Biochemist: How does a small helical protein hold a surface that is both strongly charged and greasy? The target is a DHFR domain-containing protein from Eubacteriales, and the site offers three arginines, a lysine and several acids next to a patch of methionine, valine, proline and tryptophan. A binder has to cover the greasy part without leaving charges unpaired.
The target sequence is: MHKFEPLTAVVLVDNNMGIGSGSDILFHCRPFREQQMRILANYPVIMGRTAYESFPWEKVPAMWCSRILLLSSTAKPDGRAEIFRSVSELIDACPRRTMVFGGECTFKALLPYCSTIMACQADIELPADRRFPVALGKNKCWKVCERSKVLQGPHKLDVPCQFVTYARDIRVEPVRWPDGRANQLPTCG
The starting binder, a 66-residue minibinder, is: MENLFDRILKDNPPEIKDRMKRIVEKLIDQMDPETAKAFIEKLKGFKGDPDELKEVLLKAMLDLFE

Backbone model:
């Protein structure tokens, strides 16, 4: 078994940490969708059931995606995703460089295992019933380490956005590691 | 079209070439004829590297979400 590598969360948020209303995303953001498609092509991706079911798979050739790791206690096999029934089972099997697409419950469960958050911050505030569990920019555990320029997608309904990468300040709160599942490399010699 | 993949992906395993060819075929199948024709002409004239080709395909894919 390989050594666990901390996860990276990937999220689109509005000005008040909103990520969704009902089962849908809050708004159109072409730059974020492009990022999602690049990540799907190049990295293993964890999705919760709500995020997985709302993604437009009919428009995405199956061979575009690297690996999709679906965290769900109830989902049935569909030939696209590898299914994991618990966080423990998922974390024990995670490949290196795994990304987390959410939704809210999945972020809550997996953020303790993340060292990085790649946030797309859209300059809008809409009614939301689901939120990212960290108040980015205010929470002392997460510090900005990179910002993009402000981006504007080509669609007239796209909102201005900025990609902001946050790193966990491990002096405040360290990354959670799998119990007894950390790679037992012969580090002493 | 075949010449494009041989030229752009020559340093890649044959499996990567085949995967990209199949992605292009599936995208074209979802397009109306005029859009497909324009897309094919864009690919025939493409002169970038494999990463730039992936960006072209990604954007074509997202245009179909509309």

Structural biologist: One caution first: the structures and binding effects discussed here are all computed, and none has been measured in a laboratory. In the starting model, two binder helices do the work. The second lays Arg19, Ile23 and Lys26 against target Pro61, Met63 and Trp64. The fourth brings Leu58, Met61, Leu62 and Phe65 to the greasy patch, while Glu55 pairs with target Arg38 and Asp63 with target Arg30.

Biochemist: Start at the binder's tail. Glu66 sits in the loop after the fourth helix and only grazes target His155. What does Glu66 to Arg do?

Structural biologist: It is predicted to diminish binding, so the starting design remains the baseline. Arg66 settles on no target residue. Binder Arg19 gains hydrogen bonds to the backbone of target Met63 and Trp64, but Lys26 loses its contact with Met63. A likely reason is that another positive charge is poorly placed near so many target arginines.

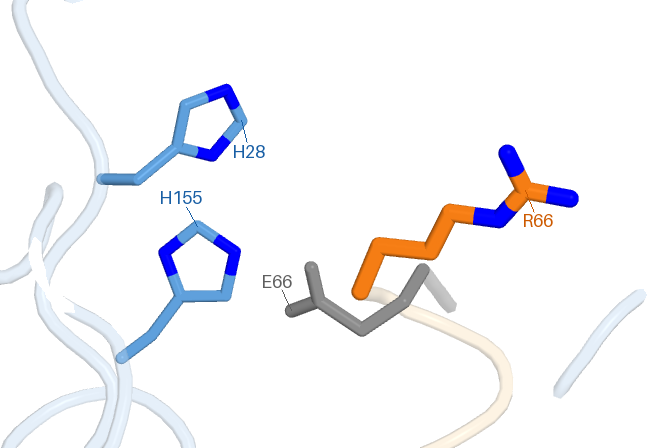
Close-up of Glu66 to Arg, with the old side chain in gray, the new one in orange and target residues His28 and His155 in blue. Only one of the repeated predictions is pictured each time, with dashes for its possible hydrogen bonds; the text counts only contacts that most of the models share.

Biochemist: Next, the second helix. Ile23 packs against target Pro61, Met63 and Trp64. Suppose the variant is Ile23 to Leu, which has the same size and the same greasiness?

Structural biologist: This one, too, is predicted to diminish binding, and the baseline stands. Leu23 touches the same three target residues. Elsewhere, Arg19 gains a hydrogen bond to the backbone of Met63 and Lys26 loses its packing there. The contacts don't really explain the drop; perhaps the different branching of leucine fits less well.

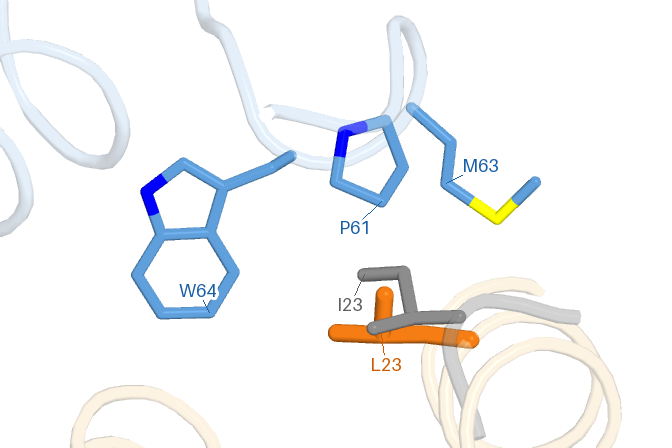
Close-up of Ile23 to Leu, with target residues Pro61, Met63 and Trp64 drawn.

Biochemist: Now two changes together: Arg22 to Trp and Leu62 to Trp. Arg22 makes only slight contact with target Met63, whereas Leu62 is tucked among target Arg30, Arg33, Glu34 and Met37.

Structural biologist: The pair is predicted to diminish binding severely, and the baseline is kept. The model no longer places the binder with confidence, so there are no new contacts to interpret. Tryptophan is much bulkier than leucine and may not fit at position 62, but the two changes aren't separated here.

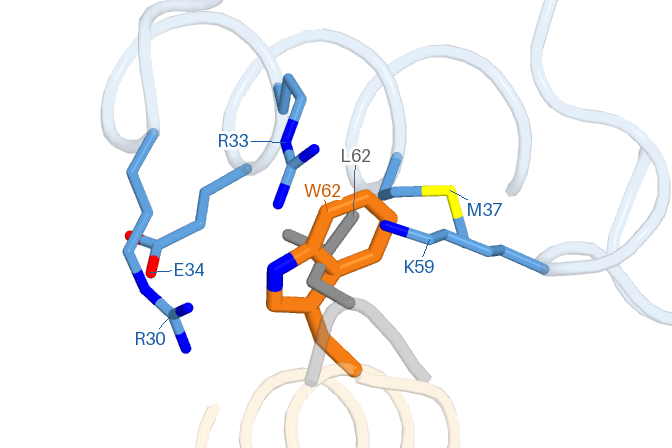
Close-up of Leu62 to Trp, with target residues Arg30, Arg33, Glu34, Met37 and Lys59 drawn.

Biochemist: What about a smaller trim in the same helix, Leu64 to Val? Leu64 just reaches the target's Lys59.

Structural biologist: Binding is predicted to diminish, so nothing carries over. Val64 has no steady contact with the target. Binder Glu66 picks up a salt bridge with target Arg33, while Lys26 gives up Met63. The shorter side chain probably can't reach target Lys59, and the new salt bridge doesn't make up the difference.

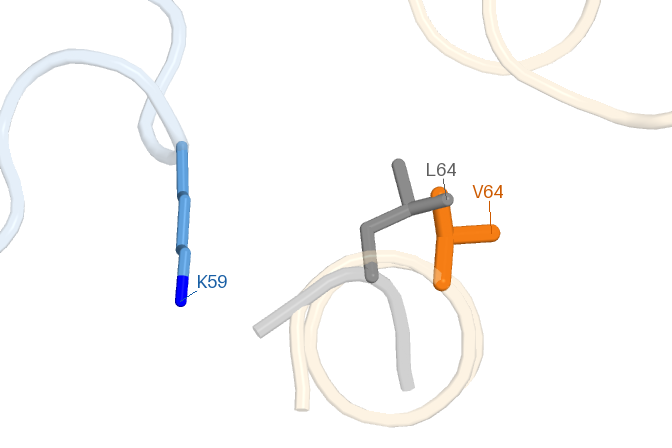
Close-up of Leu64 to Val, with target residue Lys59 drawn.

Biochemist: Glu55, also in the fourth helix, forms a salt bridge with target Arg38. Does Glu55 to Asp, with the same charge on a shorter side chain, do as well?

Structural biologist: No, it is predicted to diminish binding, and the baseline is unchanged. Asp55 still pairs with Arg38. Around it, however, Leu58 loses target Met37 and Lys26 loses Met63, although Arg19 bonds to the backbone of Met63 and binder Lys59 now packs on target Glu34. My inference is that the shorter acid keeps its partner only at some cost to the neighboring packing.

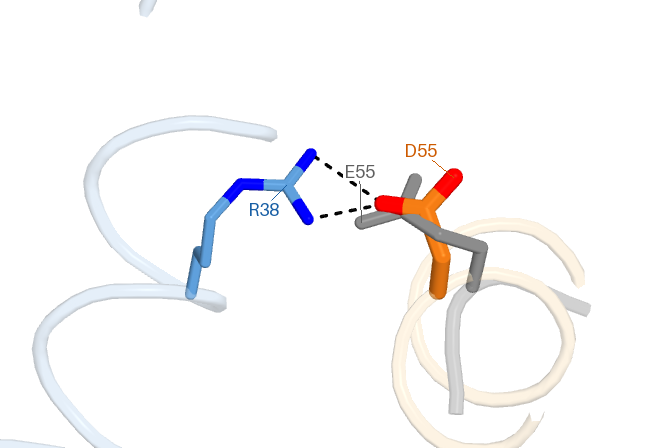
Close-up of Glu55 to Asp, with target residue Arg38 drawn.

Biochemist: Back to Glu66, still in slight contact with His155. Would an aromatic ring, Glu66 to Tyr, make more of that position?

Structural biologist: It makes more contact, yet it is predicted to diminish binding, so Glu66 stays. Tyr66 lies against target His28, Arg30 and His155. Arg19 also gains hydrogen bonds to the backbone of Met63 and Trp64, and Lys26 lets go of Met63. One plausible reading is that losing a negative charge beside target arginines costs more than the ring's contacts return.

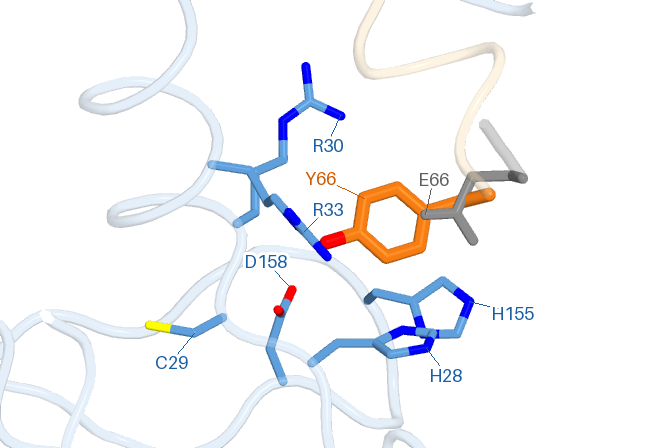
Close-up of Glu66 to Tyr, with target residues His28, Cys29, Arg30, Arg33, His155 and Asp158 drawn.

Biochemist: Arg19 itself lies along target Met63 from the second helix. How does Arg19 to Tyr fare?

Structural biologist: The prediction shows essentially no change in binding, and the baseline is retained. Tyr19 still packs on Met63 and adds a hydrogen bond to that residue's backbone. Both side chains are long enough to cover the methionine, which may be why the exchange is neutral.

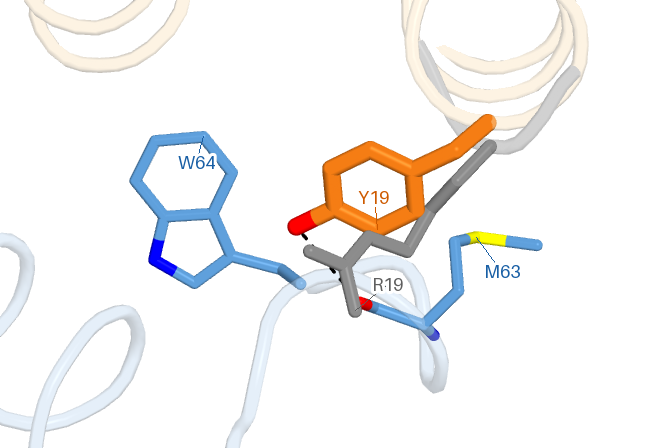
Close-up of Arg19 to Tyr, with target residues Met63 and Trp64 drawn.

Biochemist: Consider Ile23 to Leu again, this time with Glu66 to Asp. Ile23 has its Pro61, Met63 and Trp64 contacts, and Glu66 its faint one with His155.

Structural biologist: Together they are predicted to diminish binding, and neither is adopted. Leu23 keeps all three contacts, and Asp66 forms salt bridges with target Arg30 and Arg33. Those look favorable on paper, so the contacts don't account for the loss. Leu23 alone also scores as a setback, so it may be responsible here, but the effect of Asp66 can't be isolated.

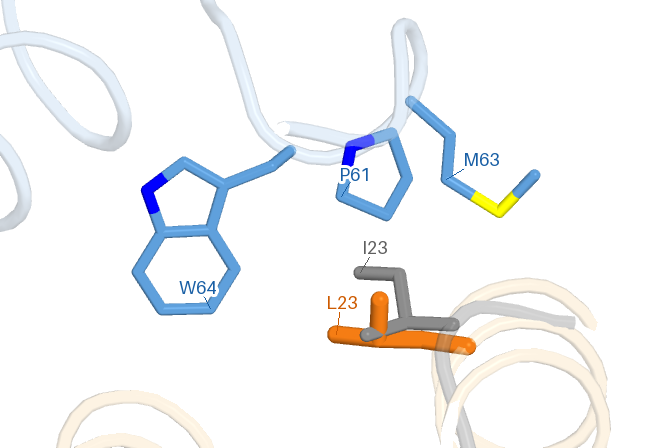
Close-up of Ile23 to Leu in the variant that also carries Glu66 to Asp, with target residues Pro61, Met63 and Trp64 drawn.

Biochemist: Leu58 faces target Glu34, Met37, Arg38 and Trp64 from the middle of the fourth helix. What if it is stripped back, Leu58 to Gly?

Structural biologist: That is predicted to diminish binding drastically, and the baseline holds. The binder no longer has a trustworthy placement on the target. Glycine has no side chain to fill the space leucine occupied, which is the likeliest cause.

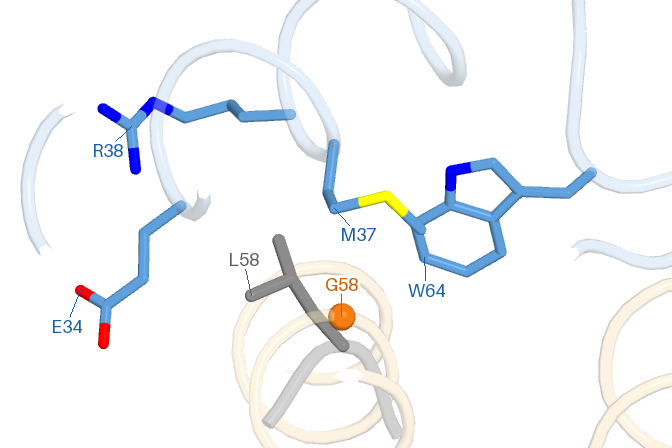
Close-up of Leu58 to Gly, with target residues Glu34, Met37, Arg38 and Trp64 drawn.

Biochemist: Another pair: Glu55 to Lys and Leu62 to Phe. Glu55 holds target Arg38, and Leu62 packs among Arg30, Arg33, Glu34 and Met37.

Structural biologist: Again binding is predicted to diminish by a wide margin, so the baseline is not updated. No reliable pose emerges. Lys55 would set a positive charge against Arg38 where there was a salt bridge, a probable contributor, but Phe62 came along with it and the blame can't be divided.

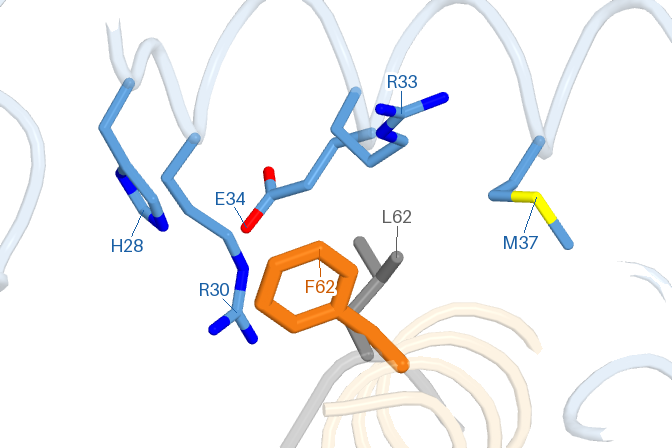
Close-up of Leu62 to Phe, with the variant laid onto the earlier design's pose and target residues His28, Arg30, Arg33, Glu34 and Met37 drawn.

Biochemist: Then Gln30 to Ile with Pro50 to Leu. Gln30, in the second helix, lightly touches target Glu58 and Lys59; Pro50, in the fourth, has no steady target contact.

Structural biologist: This pair is predicted to boost binding, and it becomes the new baseline. Ile30 packs on target Lys59, and Phe65 gains target Met37, though Lys26 loses Met63. Greasy Ile30 may suit the carbon chain of that lysine better than glutamine did. Leu50 still doesn't touch the target, and its share of the gain is unknown.

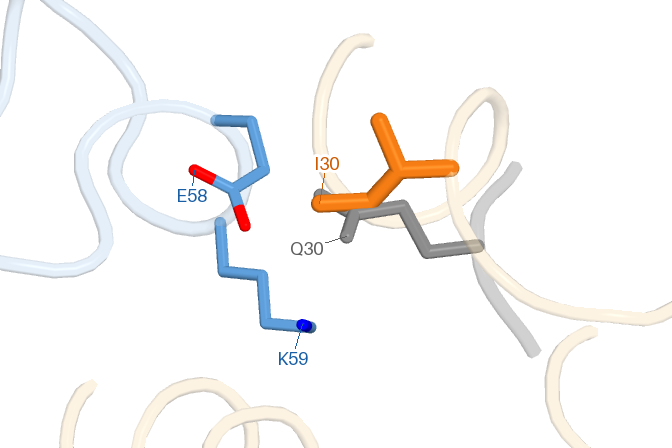
Close-up of Gln30 to Ile, with target residues Glu58 and Lys59 drawn.

Biochemist: On that baseline, take Lys54 to Tyr and Phe65 to Asn. Lys54 skims target Asn42 and Trp64. Phe65 is well buried against Met37, Phe55, Pro56, Lys59 and Val60 of the target.

Structural biologist: Predicted binding stays about level, so the pair is not carried forward. Tyr54 packs on target Ala41 and Trp64 and hydrogen-bonds to Asn42. Asn65 keeps only loose contact with Arg33, Pro56 and Lys59, and binder Met61 and Leu62 each lose a contact. Gains at 54 may be offsetting losses at 65, but only separate variants could show that.

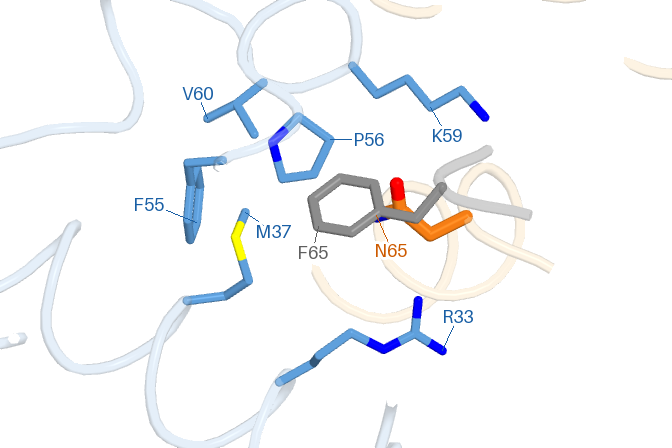
Close-up of Phe65 to Asn, with target residues Arg33, Met37, Phe55, Pro56, Lys59 and Val60 drawn.

Biochemist: Ile23 still covers Pro61, Met63 and Trp64. How does Ile23 to Val compare?

Structural biologist: It is predicted to leave binding about where it was, and Ile23 remains. Val23 reaches the same three residues. Binder Lys54 gains Asn42 and Trp64, and Arg19 bonds to the backbone of Ala41, while Leu58 and Phe65 both lose Met37. Valine shares isoleucine's branching close to the backbone, which may be why it is tolerated.

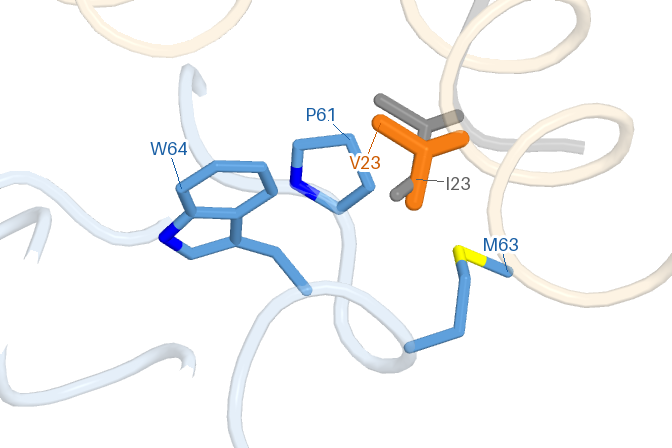
Close-up of Ile23 to Val, with target residues Pro61, Met63 and Trp64 drawn.

Biochemist: Arg19 once more, resting on Met63. Does a change that keeps the charge, Arg19 to Lys, matter at all?

Structural biologist: It does: it is predicted to boost binding, and Lys19 joins the baseline. Its listed contact is the same, packing on target Met63, and nothing else shifts. The contacts therefore give no explanation for the gain.

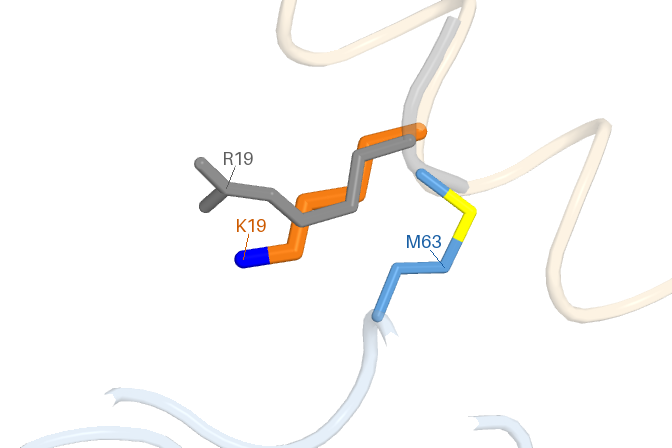
Close-up of Arg19 to Lys, with target residue Met63 drawn.

Biochemist: Its neighbor Arg22 now packs on Met63 as well. What happens if its charge is reversed, Arg22 to Glu?

Structural biologist: Practically nothing: predicted binding is unchanged, and Arg22 is kept. Glu22 also packs on Met63, and Lys26 regains its contact there. Methionine is uncharged, so the sign of the charge beside it may matter little.

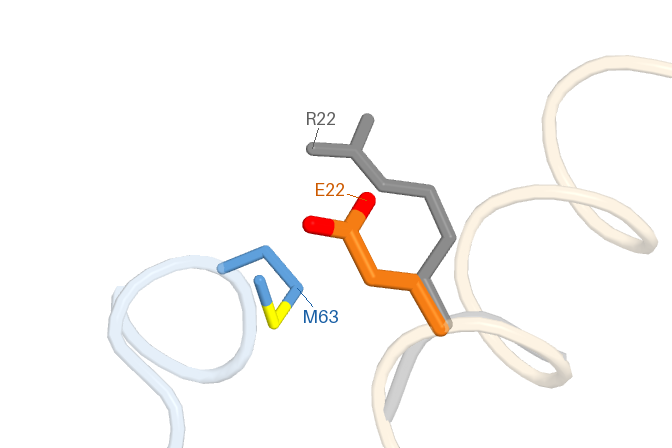
Close-up of Arg22 to Glu, with target residue Met63 drawn.

Biochemist: Two changes in the fourth helix: Lys59 to Gln and Phe65 to Met. The binder's Lys59 hardly meets target Arg30 and Glu34. Phe65 packs on Arg33, Met37, Phe55, Pro56, Lys59 and Val60.

Structural biologist: Together they are predicted to boost binding, and both enter the baseline. Gln59 hydrogen-bonds to target Arg30. Met65 keeps Arg33, Met37, Pro56 and Lys59 but gives up Phe55 and Val60. Binder Glu66 now packs on Arg30, while Leu62 loses Met37. Replacing a positive charge near Arg30 with a neutral polar group probably helps, though the credit can't be split between the two.

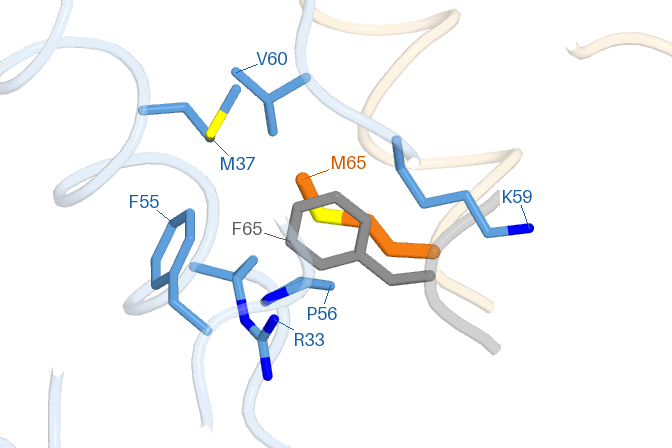
Close-up of Phe65 to Met, with target residues Arg33, Met37, Phe55, Pro56, Lys59 and Val60 drawn.

Biochemist: Could larger rings add more? The variant is Gln59 to Trp with Leu64 to Trp. Gln59 has its hydrogen bond to Arg30, and Leu64 packs on target Lys59.

Structural biologist: The pair is predicted to diminish binding, so the baseline stays put. Trp59 packs on Arg30 and Glu34, and Trp64 on Lys59, but Leu58 loses its contact with Glu34. The hydrogen bond to Arg30 is gone too, a possible cost that the added bulk doesn't repay.

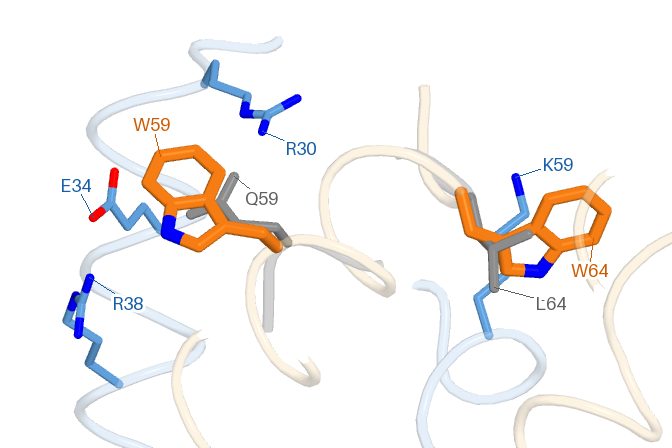
Close-up of Gln59 to Trp and Leu64 to Trp, with target residues Arg30, Glu34, Arg38 and Lys59 drawn.

Biochemist: And Lys19 back to Arg, combined with Lys26 to Asp? Lys19 packs on Met63, and Lys26 on Pro61.

Structural biologist: Predicted binding holds steady, and neither change is taken up. Arg19 packs on Met63 and hydrogen-bonds to the backbone of Met63 and Trp64; Asp26 still packs on Pro61. Uncharged Pro61 may accept either charge nearby, but a small effect at one position could be hiding one at the other.

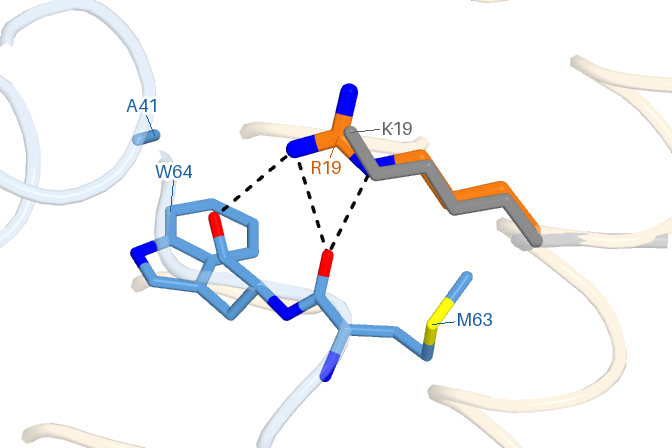
Close-up of Lys19 to Arg, with target residues Ala41, Met63 and Trp64 drawn.

Biochemist: So which design stands at the end?

Structural biologist: The baseline with Lys19, Ile30, Leu50, Gln59 and Met65. Its predicted binding is far better than the starting design's, and its modelled pose is confident.
The final binder sequence is: MENLFDRILKDNPPEIKDKMKRIVEKLIDIMDPETAKAFIEKLKGFKGDLDELKEVLLQAMLDLME

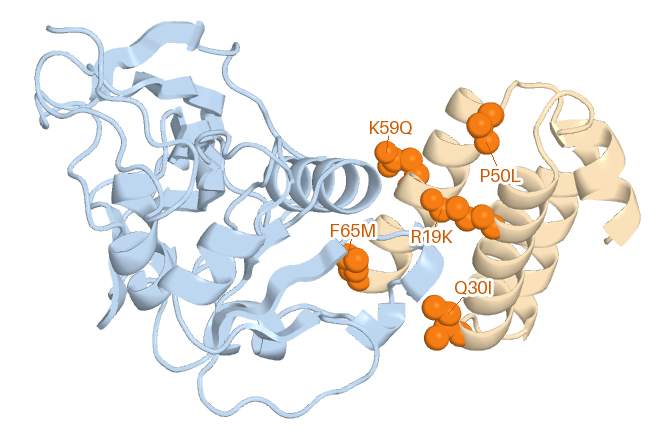
The whole final complex, with the target in pale blue, the binder in pale orange and the side chains that differ from the start as orange spheres.

Biochemist: What, then, does this target want from a binder?

Structural biologist: The predictions favor a greasy core on the fourth helix. Leu58 is the clearest case, since glycine there ruins the pose. Leu62 looks just as demanding: tryptophan and phenylalanine both accompany collapses, though each came with a second change. Met61 spans target Met37, Val60, Pro61 and Trp64, but no variant tests it. At 64, leucine is favored over valine, and tryptophan does poorly as part of a pair. At 65, methionine belongs to a pair that helps.

Biochemist: And the charges?

Structural biologist: Acids suit the target's arginines. Glu55 pairs with Arg38 and is preferred to aspartate; lysine there appears only in a pair that fails badly. Asp63 pairs with Arg30, though it is untested. Glu66 outperforms arginine and tyrosine, and in the final model it bridges to Arg30. At 59, next to Arg30, neutral glutamine looks better than lysine, with the doubt that Met65 arrived alongside it.

Biochemist: That leaves the second helix.

Structural biologist: It is more forgiving, but not everywhere. Position 23 wants isoleucine or valine against Pro61, Met63 and Trp64, not leucine. Position 19 favors lysine over arginine when tested alone, for no visible reason. Position 22 accepts either charge, and 26 may as well. Ile30 on target Lys59 is promising, though Leu50 shares that gain. Above all, the predictions advise against adding positive charge near the arginines, hollowing out the leucine core, or assuming that a bigger side chain with more contacts means stronger binding.